Researcher: How does a nanobody grip a site made largely of strands and a loop, where greasy side chains, backbone polar groups and charges lie close together? The target is 5-hydroxyisourate hydrolase from Candidatus Kentron sp. LFY.

Target sequence: MMNISVHILDMADGRGATEVPIRLEREISPGQSIVVFVGITLPDGRRMDLLPKKAPMGIYRMIIDSGAYFARRDIVARFPRILITFRADQDVNYHLPVYIGPHAFQTYRGS

Starting nanobody: EVQLVESGGGLVQAGGSLRLSCVASGIISYEGALAWYRQPPGNERDWVATIQGDVTMYADSVKGRFTVSRDNAKNTLYLQMNSLEPEDTATYYCWDWDNQIWGQGTLVTVSS

Predicted starting complex, target first:
């Protein structure tokens, strides 16, 4: 069954970025999206099963509030929000590893 | 298996208030995300508010008007809705991310 998971890691120490606010949206038409998930990462930086069962395939956008995470550490992040748009068009789990730093971020499809 | 039951919906005049309740029949995780969603007639479900631990988060369209809260002793999630407008008309659902379950929904109708 198709689903989406994320693992946010702090570039400085390679550990999970805890309590990072995230939002997942699905595009339903050009310029229109609905919000599918809003929450925070767990202590290990992970959030599994972001979609309810039988969620439709389509274009999804993850919004990561990196600024809030670094602000708690007294750091002003160059990238206060990170937006990742991706296509979920197969009946698989889409895992997104995301490394965050104050001046850089990196992601790739991990599965 | 956990079950969620919403209540408190009804017909209300614009500008009015309602409090919705969602009672869980099993253990809900403090660290898990519990949320309110709403489905306006003819539309998809859209997120309204989340509570996870002590953190609350709100859709822009309801911020300042709605308050989500939890009573752990009663296994109950609440949504206090103030300053209701006709566009708030929808079936409201509670959602438990850890258990991947929806409640049955409670209808809120806001008349002008």

Modeller: All structures and binding outcomes here are computed predictions, not measurements. Numbering runs sequentially along each chain, without an antibody scheme. Each design is compared with the parent sequence, the best so far.

Researcher: True or false: Q52M, in CDR2, binds less tightly than the starting nanobody.

Modeller: True, predicted binding is far weaker. Gln52 packs against the target's Ile40 and hydrogen-bonds to its backbone. Methionine lacks the amide, which may explain why no reliable pose emerges.

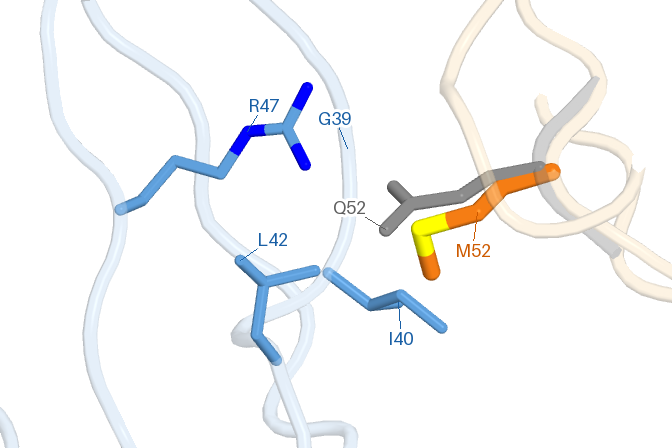
Q52M overlaid on the parent's pose near target Ile40 and Arg47, with the old side chain gray, the new orange and the target blue. Only one of the repeated predictions is pictured each time, with dashes for its possible hydrogen bonds; the text counts only contacts that most of the models share.

Researcher: Where does M57T, also in CDR2, land?

Modeller: Far below the parent in the predictions. Met57 lies against the target's Val38 and Gly39. Short, branched threonine probably cannot cover that patch, and the placement becomes uncertain.

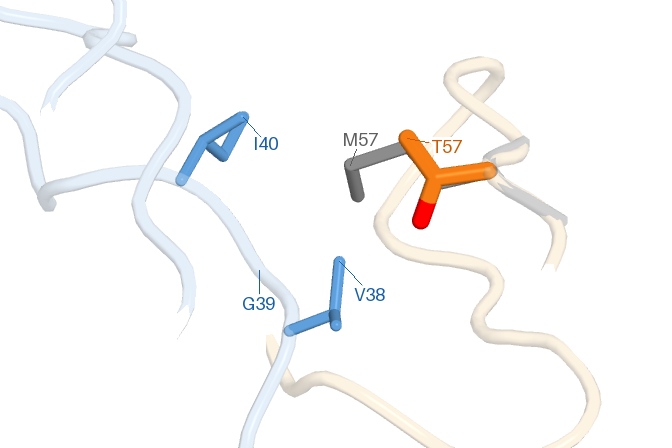
M57T overlaid on the parent's pose near target Val38 and Gly39.

Researcher: How does Q100E, in CDR3, affect the favourability of binding?

Modeller: It is predicted to fall sharply. Gln100 hydrogen-bonds to the backbone of the target's Asp49. Glutamate cannot donate a hydrogen bond and may be repelled by that acid. No dependable pose remains.

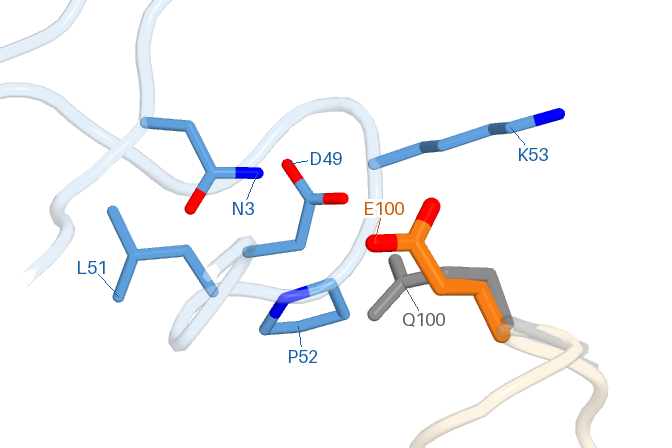
Q100E overlaid on the parent's pose near target Asp49 and Lys53.

Researcher: Would Q100K leave binding unaffected?

Modeller: No, predicted binding rises, and the mutation is kept. Lys100 retains the backbone bond and also packs against the target's Asp49. A flexible, positive donor plausibly suits that neighbour. Elsewhere, the binder's Glu44 loses its salt bridge to target Arg26.

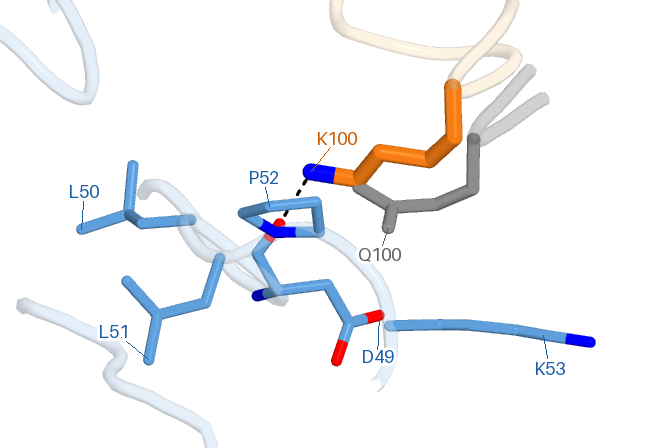
Q100K beside the target loop from Asp49 to Lys53.

Researcher: True or false: V55Y, in CDR2, weakens binding.

Modeller: False, it is predicted to bind more tightly and becomes the parent. Val55 touches only the target's Ile40, whereas the tyrosine ring also covers Pro21 and Gly39, presumably burying more surface.

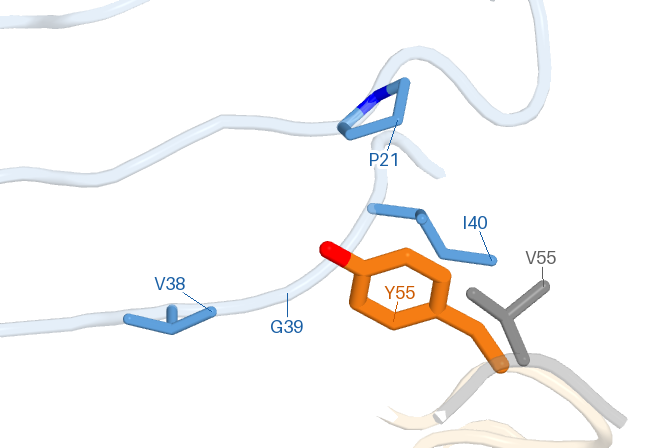
V55Y with target Pro21, Gly39 and Ile40.

Researcher: Where does Q52E fall relative to this parent?

Modeller: Far below it in predicted binding, with no trustworthy pose. Glutamate has glutamine's shape but swaps the amide for a charge, which at that reach may disrupt the bond to the target's Ile40 backbone.

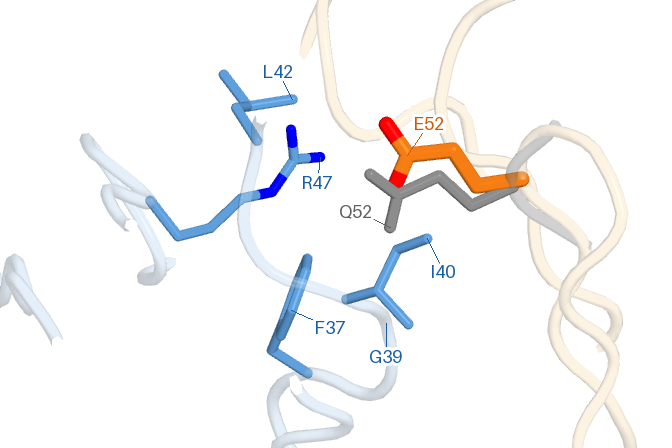
Q52E overlaid on the parent's pose near target Ile40 and Arg47.

Researcher: What does K100H do to the favourability of binding?

Modeller: The predicted drop is large, and the pose is uncertain. In this parent, Lys100 bonds to the target's Asp49 backbone and rests against Pro52 and Lys53. Histidine is shorter and stiffer, so it may not reach as lysine and glutamine do.

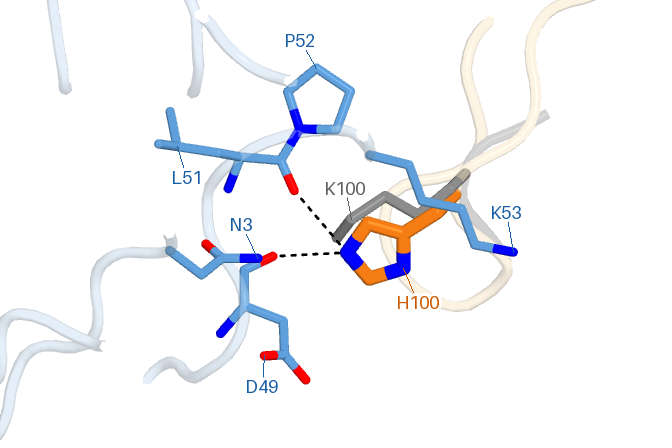
K100H near target Asp49, Pro52 and Lys53.

Researcher: Is binding indifferent to Y55E?

Modeller: No, it is expected to weaken greatly, with no convincing pose. Glutamate replaces the ring covering the target's Pro21, Gly39 and Ile40, likely putting a charge on nonpolar surface near acidic Glu19.

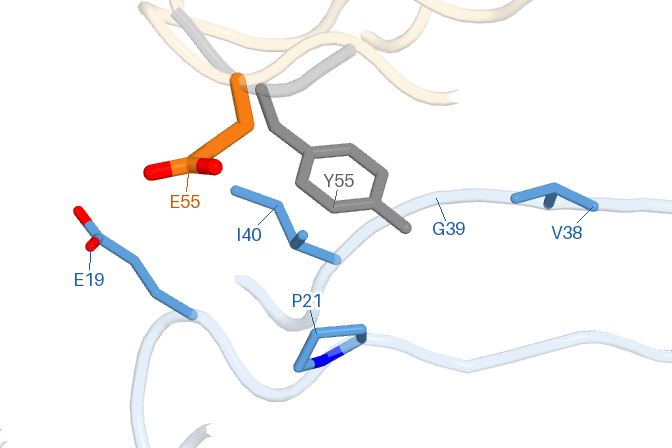
Y55E near target Glu19, Pro21 and Ile40.

Researcher: True or false: T50D, in CDR2, loosens binding.

Modeller: True, and the predicted loss is large. Thr50 packs on the target's Val38 and hydrogen-bonds to its backbone. Aspartate offers neither a methyl nor a hydroxyl, and is probably costly to bury. The binder finds no clear placement.

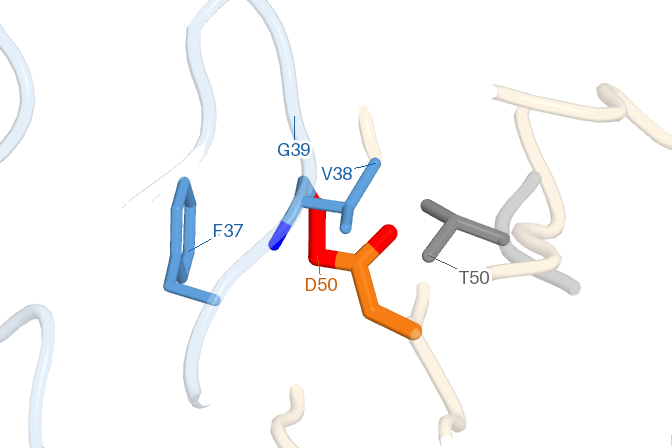
T50D near target Phe37, Val38 and Gly39.

Researcher: And where does T50Y land?

Modeller: Far below the parent, again without a reliable predicted pose. Tyrosine carries its hydroxyl on a bulky ring, so my inference is that threonine's spot against the target's Val38 is too cramped for it.

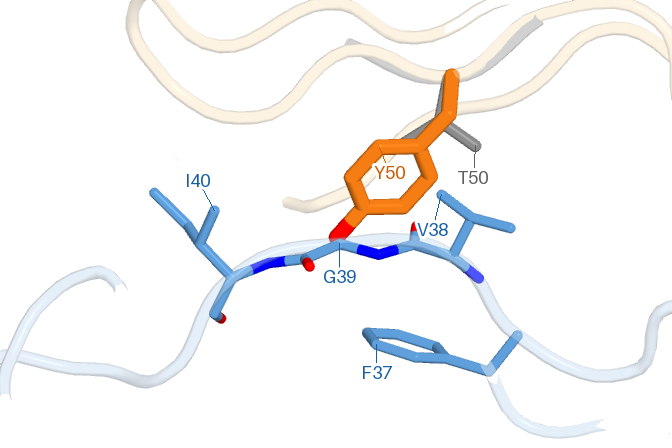
T50Y overlaid on the parent's pose near target Phe37 and Val38.

Researcher: How does A33N, in CDR1, change the favourability of binding?

Modeller: It goes up in the predictions, giving a new parent. Like alanine, Asn33 packs on the target's Phe37, but it adds a hydrogen bond to the Val38 backbone, while the binder's Thr50 loses its own. The binder's Trp97 also gains contact with target Arg47, Met48 and Asp49, so the benefit may not be purely local.

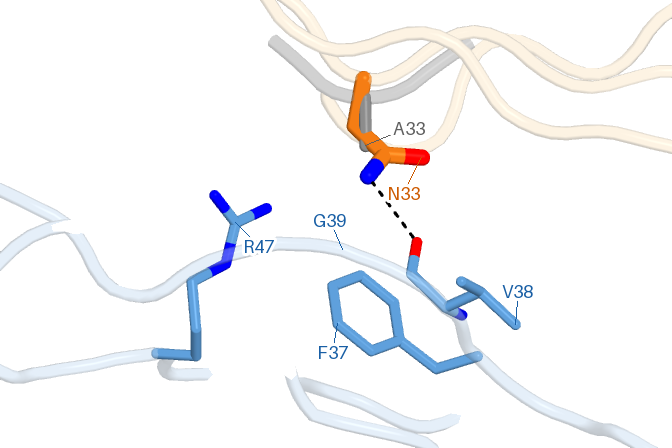
A33N with target Phe37 and Val38.

Researcher: Would N33D leave binding unchanged?

Modeller: No, predicted binding drops steeply. Asp33 forms a salt bridge with the target's Arg47 but gives up Phe37 and the Val38 backbone bond. The pose shifts, and the binder's Thr50 and Tyr55 lose packing. The ion pair apparently cannot repay that.

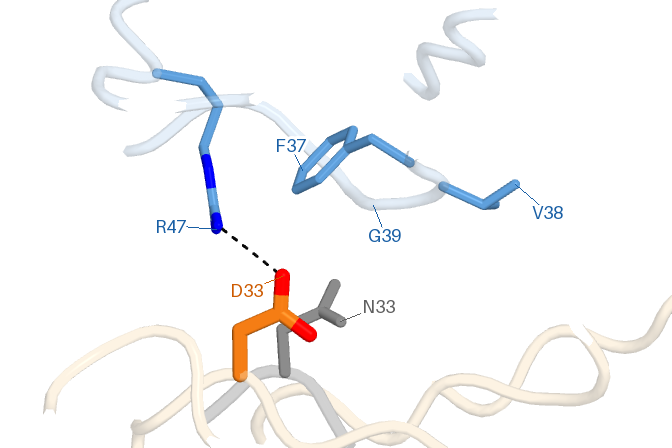
N33D with target Phe37, Val38 and Arg47.

Researcher: True or false: Q52D binds less tightly than the parent.

Modeller: False, predicted binding improves, and the mutation stays. Asp52 keeps the packing and backbone bond at the target's Ile40, adding contact with Gly39 and a salt bridge to Arg47. The binder's Tyr55 trades Pro21 and Gly39 for a hydrogen bond to target Glu19. Aspartate's shorter reach may place the charge better than glutamate's, though that design also lacked the binder's Asn33.

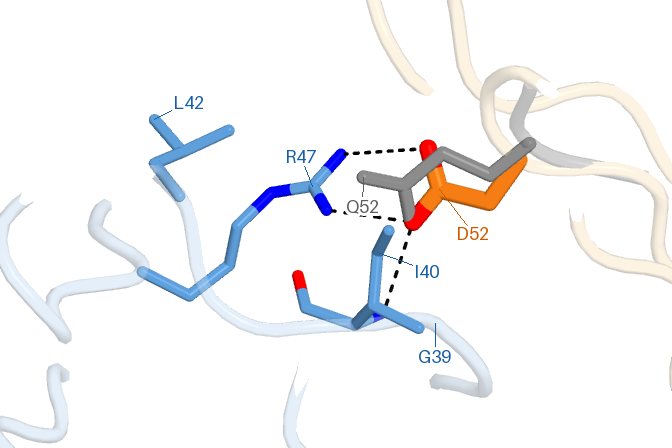
Q52D with target Gly39, Ile40 and Arg47.

Researcher: Where does N33Q stand against this parent?

Modeller: Far below it in predicted binding. Gln33 keeps the bond to the target's Val38 backbone and even touches Phe37, while the binder's Trp97 loses a backbone bond to target Leu50. The extra length may strain the fit, but the contacts do not explain so large a loss.

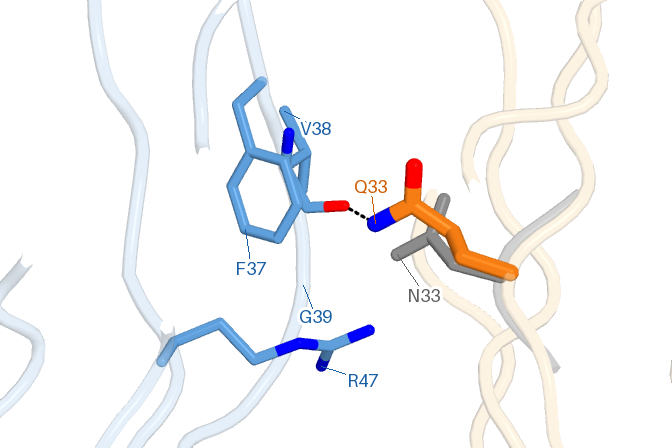
N33Q with target Phe37 and Val38.

Researcher: How do M57F and the CDR3 mutation W97N together affect binding?

Modeller: It is predicted to become more favourable, and both are carried forward. Phe57 extends methionine's coverage of the target's Val38 and Gly39 to Pro21 and Ile40. Asn97 keeps Phe37 but surrenders tryptophan's contacts with Arg47, Asp49 and Leu50. The binder's framework Tyr37 gains backbone bonds to target Val35 and Val36. Neither mutation can be credited alone.

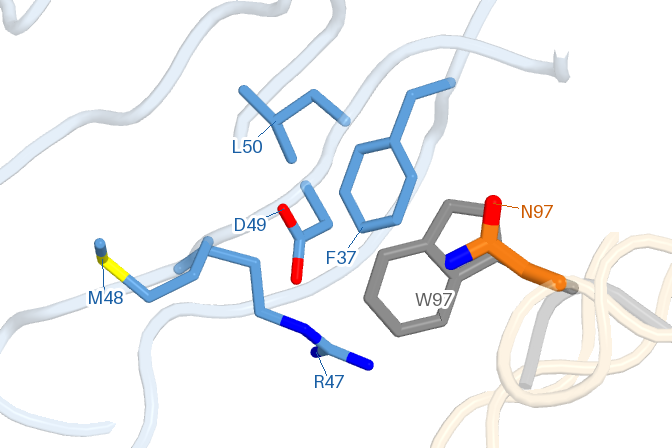
W97N near target Phe37, Arg47 and Leu50.

Researcher: Would Y55F leave binding unaffected?

Modeller: Yes, predicted binding is essentially unchanged, so the parent keeps tyrosine. Phenylalanine loses the hydrogen bond to the target's Glu19 but still packs against Glu19 and Ile40, suggesting the hydroxyl adds little.

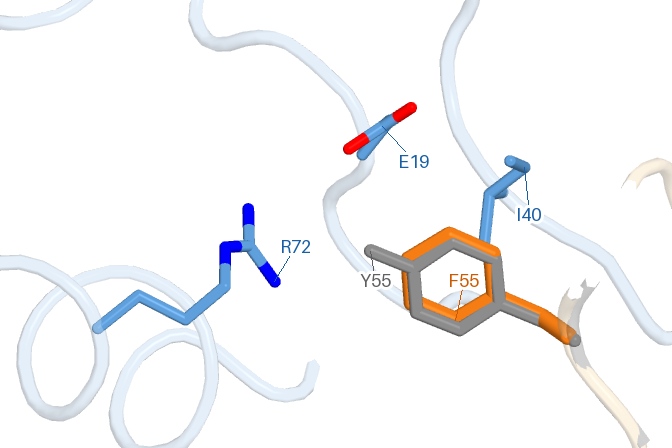
Y55F with target Glu19 and Ile40.

Researcher: True or false: D52L weakens binding.

Modeller: True, predicted binding falls. Leu52 packs against the target's Gly39 and Ile40 but loses the Ile40 backbone bond and the Arg47 salt bridge. As with methionine, nonpolar bulk seems a poor replacement for polar contact here.

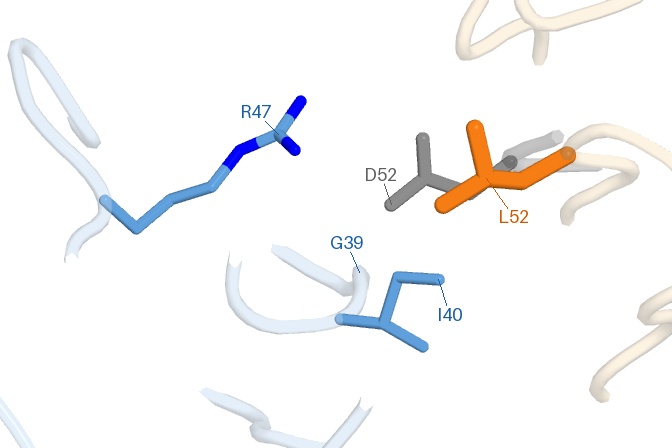
D52L with target Gly39, Ile40 and Arg47.

Researcher: Where does F57I with N97Y land?

Modeller: Below the parent in the predictions. Ile57 only grazes the target's Val38, abandoning the rest of the ring's patch. Tyr97 keeps Phe37 and adds a bond to the Val38 backbone. Lost packing would echo M57T, but the two effects cannot be separated.

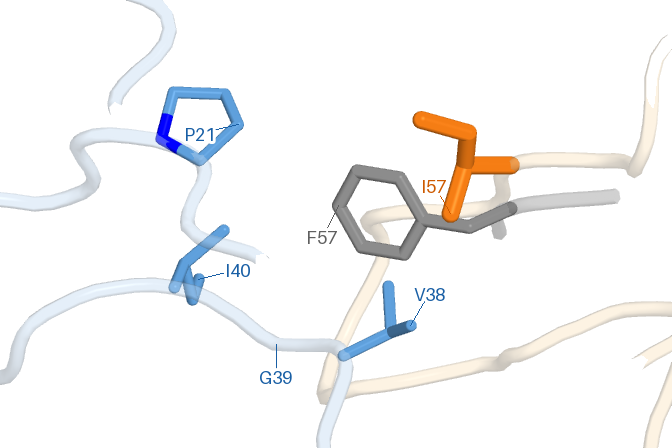
F57I near target Pro21, Val38, Gly39 and Ile40.

Researcher: How is binding affected by Y55I with D98Y, in CDR3?

Modeller: It is predicted to stay about level, so the parent stands. Ile55 holds the target's Ile40 but leaves Glu19. Asp98 only brushes target Arg47, and Tyr98 finds no lasting contact. Both positions may be tolerant here, or the effects may cancel.

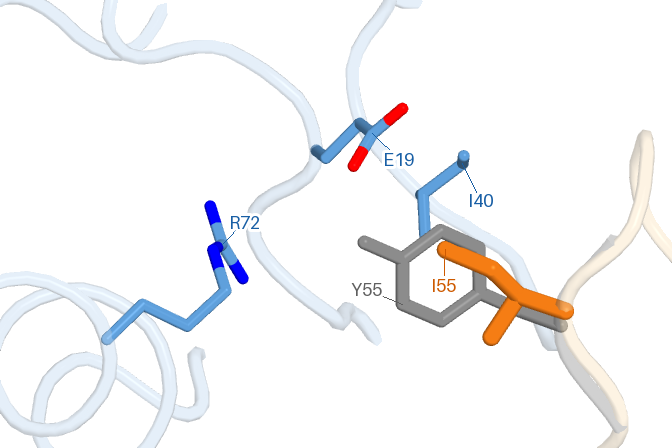
Y55I near target Glu19 and Ile40.

Researcher: Which design comes out best overall?

Modeller: The one carrying A33N, Q52D, V55Y, M57F, W97N and Q100K. It is predicted to bind far better than the start, with a confidently modelled interface.

Final sequence: EVQLVESGGGLVQAGGSLRLSCVASGIISYEGNLAWYRQPPGNERDWVATIDGDYTFYADSVKGRFTVSRDNAKNTLYLQMNSLEPEDTATYYCWDNDNKIWGQGTLVTVSS

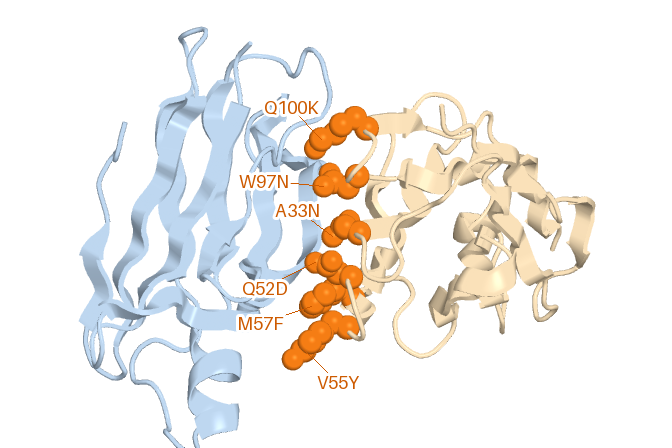
The final complex, with the target pale blue, the binder pale orange and the side chains that differ from the start as orange spheres.

Researcher: So what does this target want from a binder?

Modeller: The predictions favor hydrogen bonds to the target's backbone from Val35 to Ile40, flanked by nonpolar packing. On the binder, Tyr37, Asn33 and Asp52 supply those bonds, and Asp52 also pairs with target Arg47. Binder Trp47 and the small Thr50 cover target Val38. Position 57 seems to want a long or aromatic hydrophobe, and position 55 a ring or perhaps isoleucine against target Ile40. Along the target's loop, binder Trp95 meets Pro52 and the flexible donor Lys100 reaches the Asp49 backbone. Position 97 can do without tryptophan, at least alongside Phe57.

The predictions disfavor acids at binder positions 33, 50, 55 and 100, histidine at 100, a bulky ring at 50, nonpolar residues at 52 and probably short, branched ones at 57. Length appears to matter as much as chemistry: they favor asparagine over glutamine at 33, and aspartate over glutamate at 52.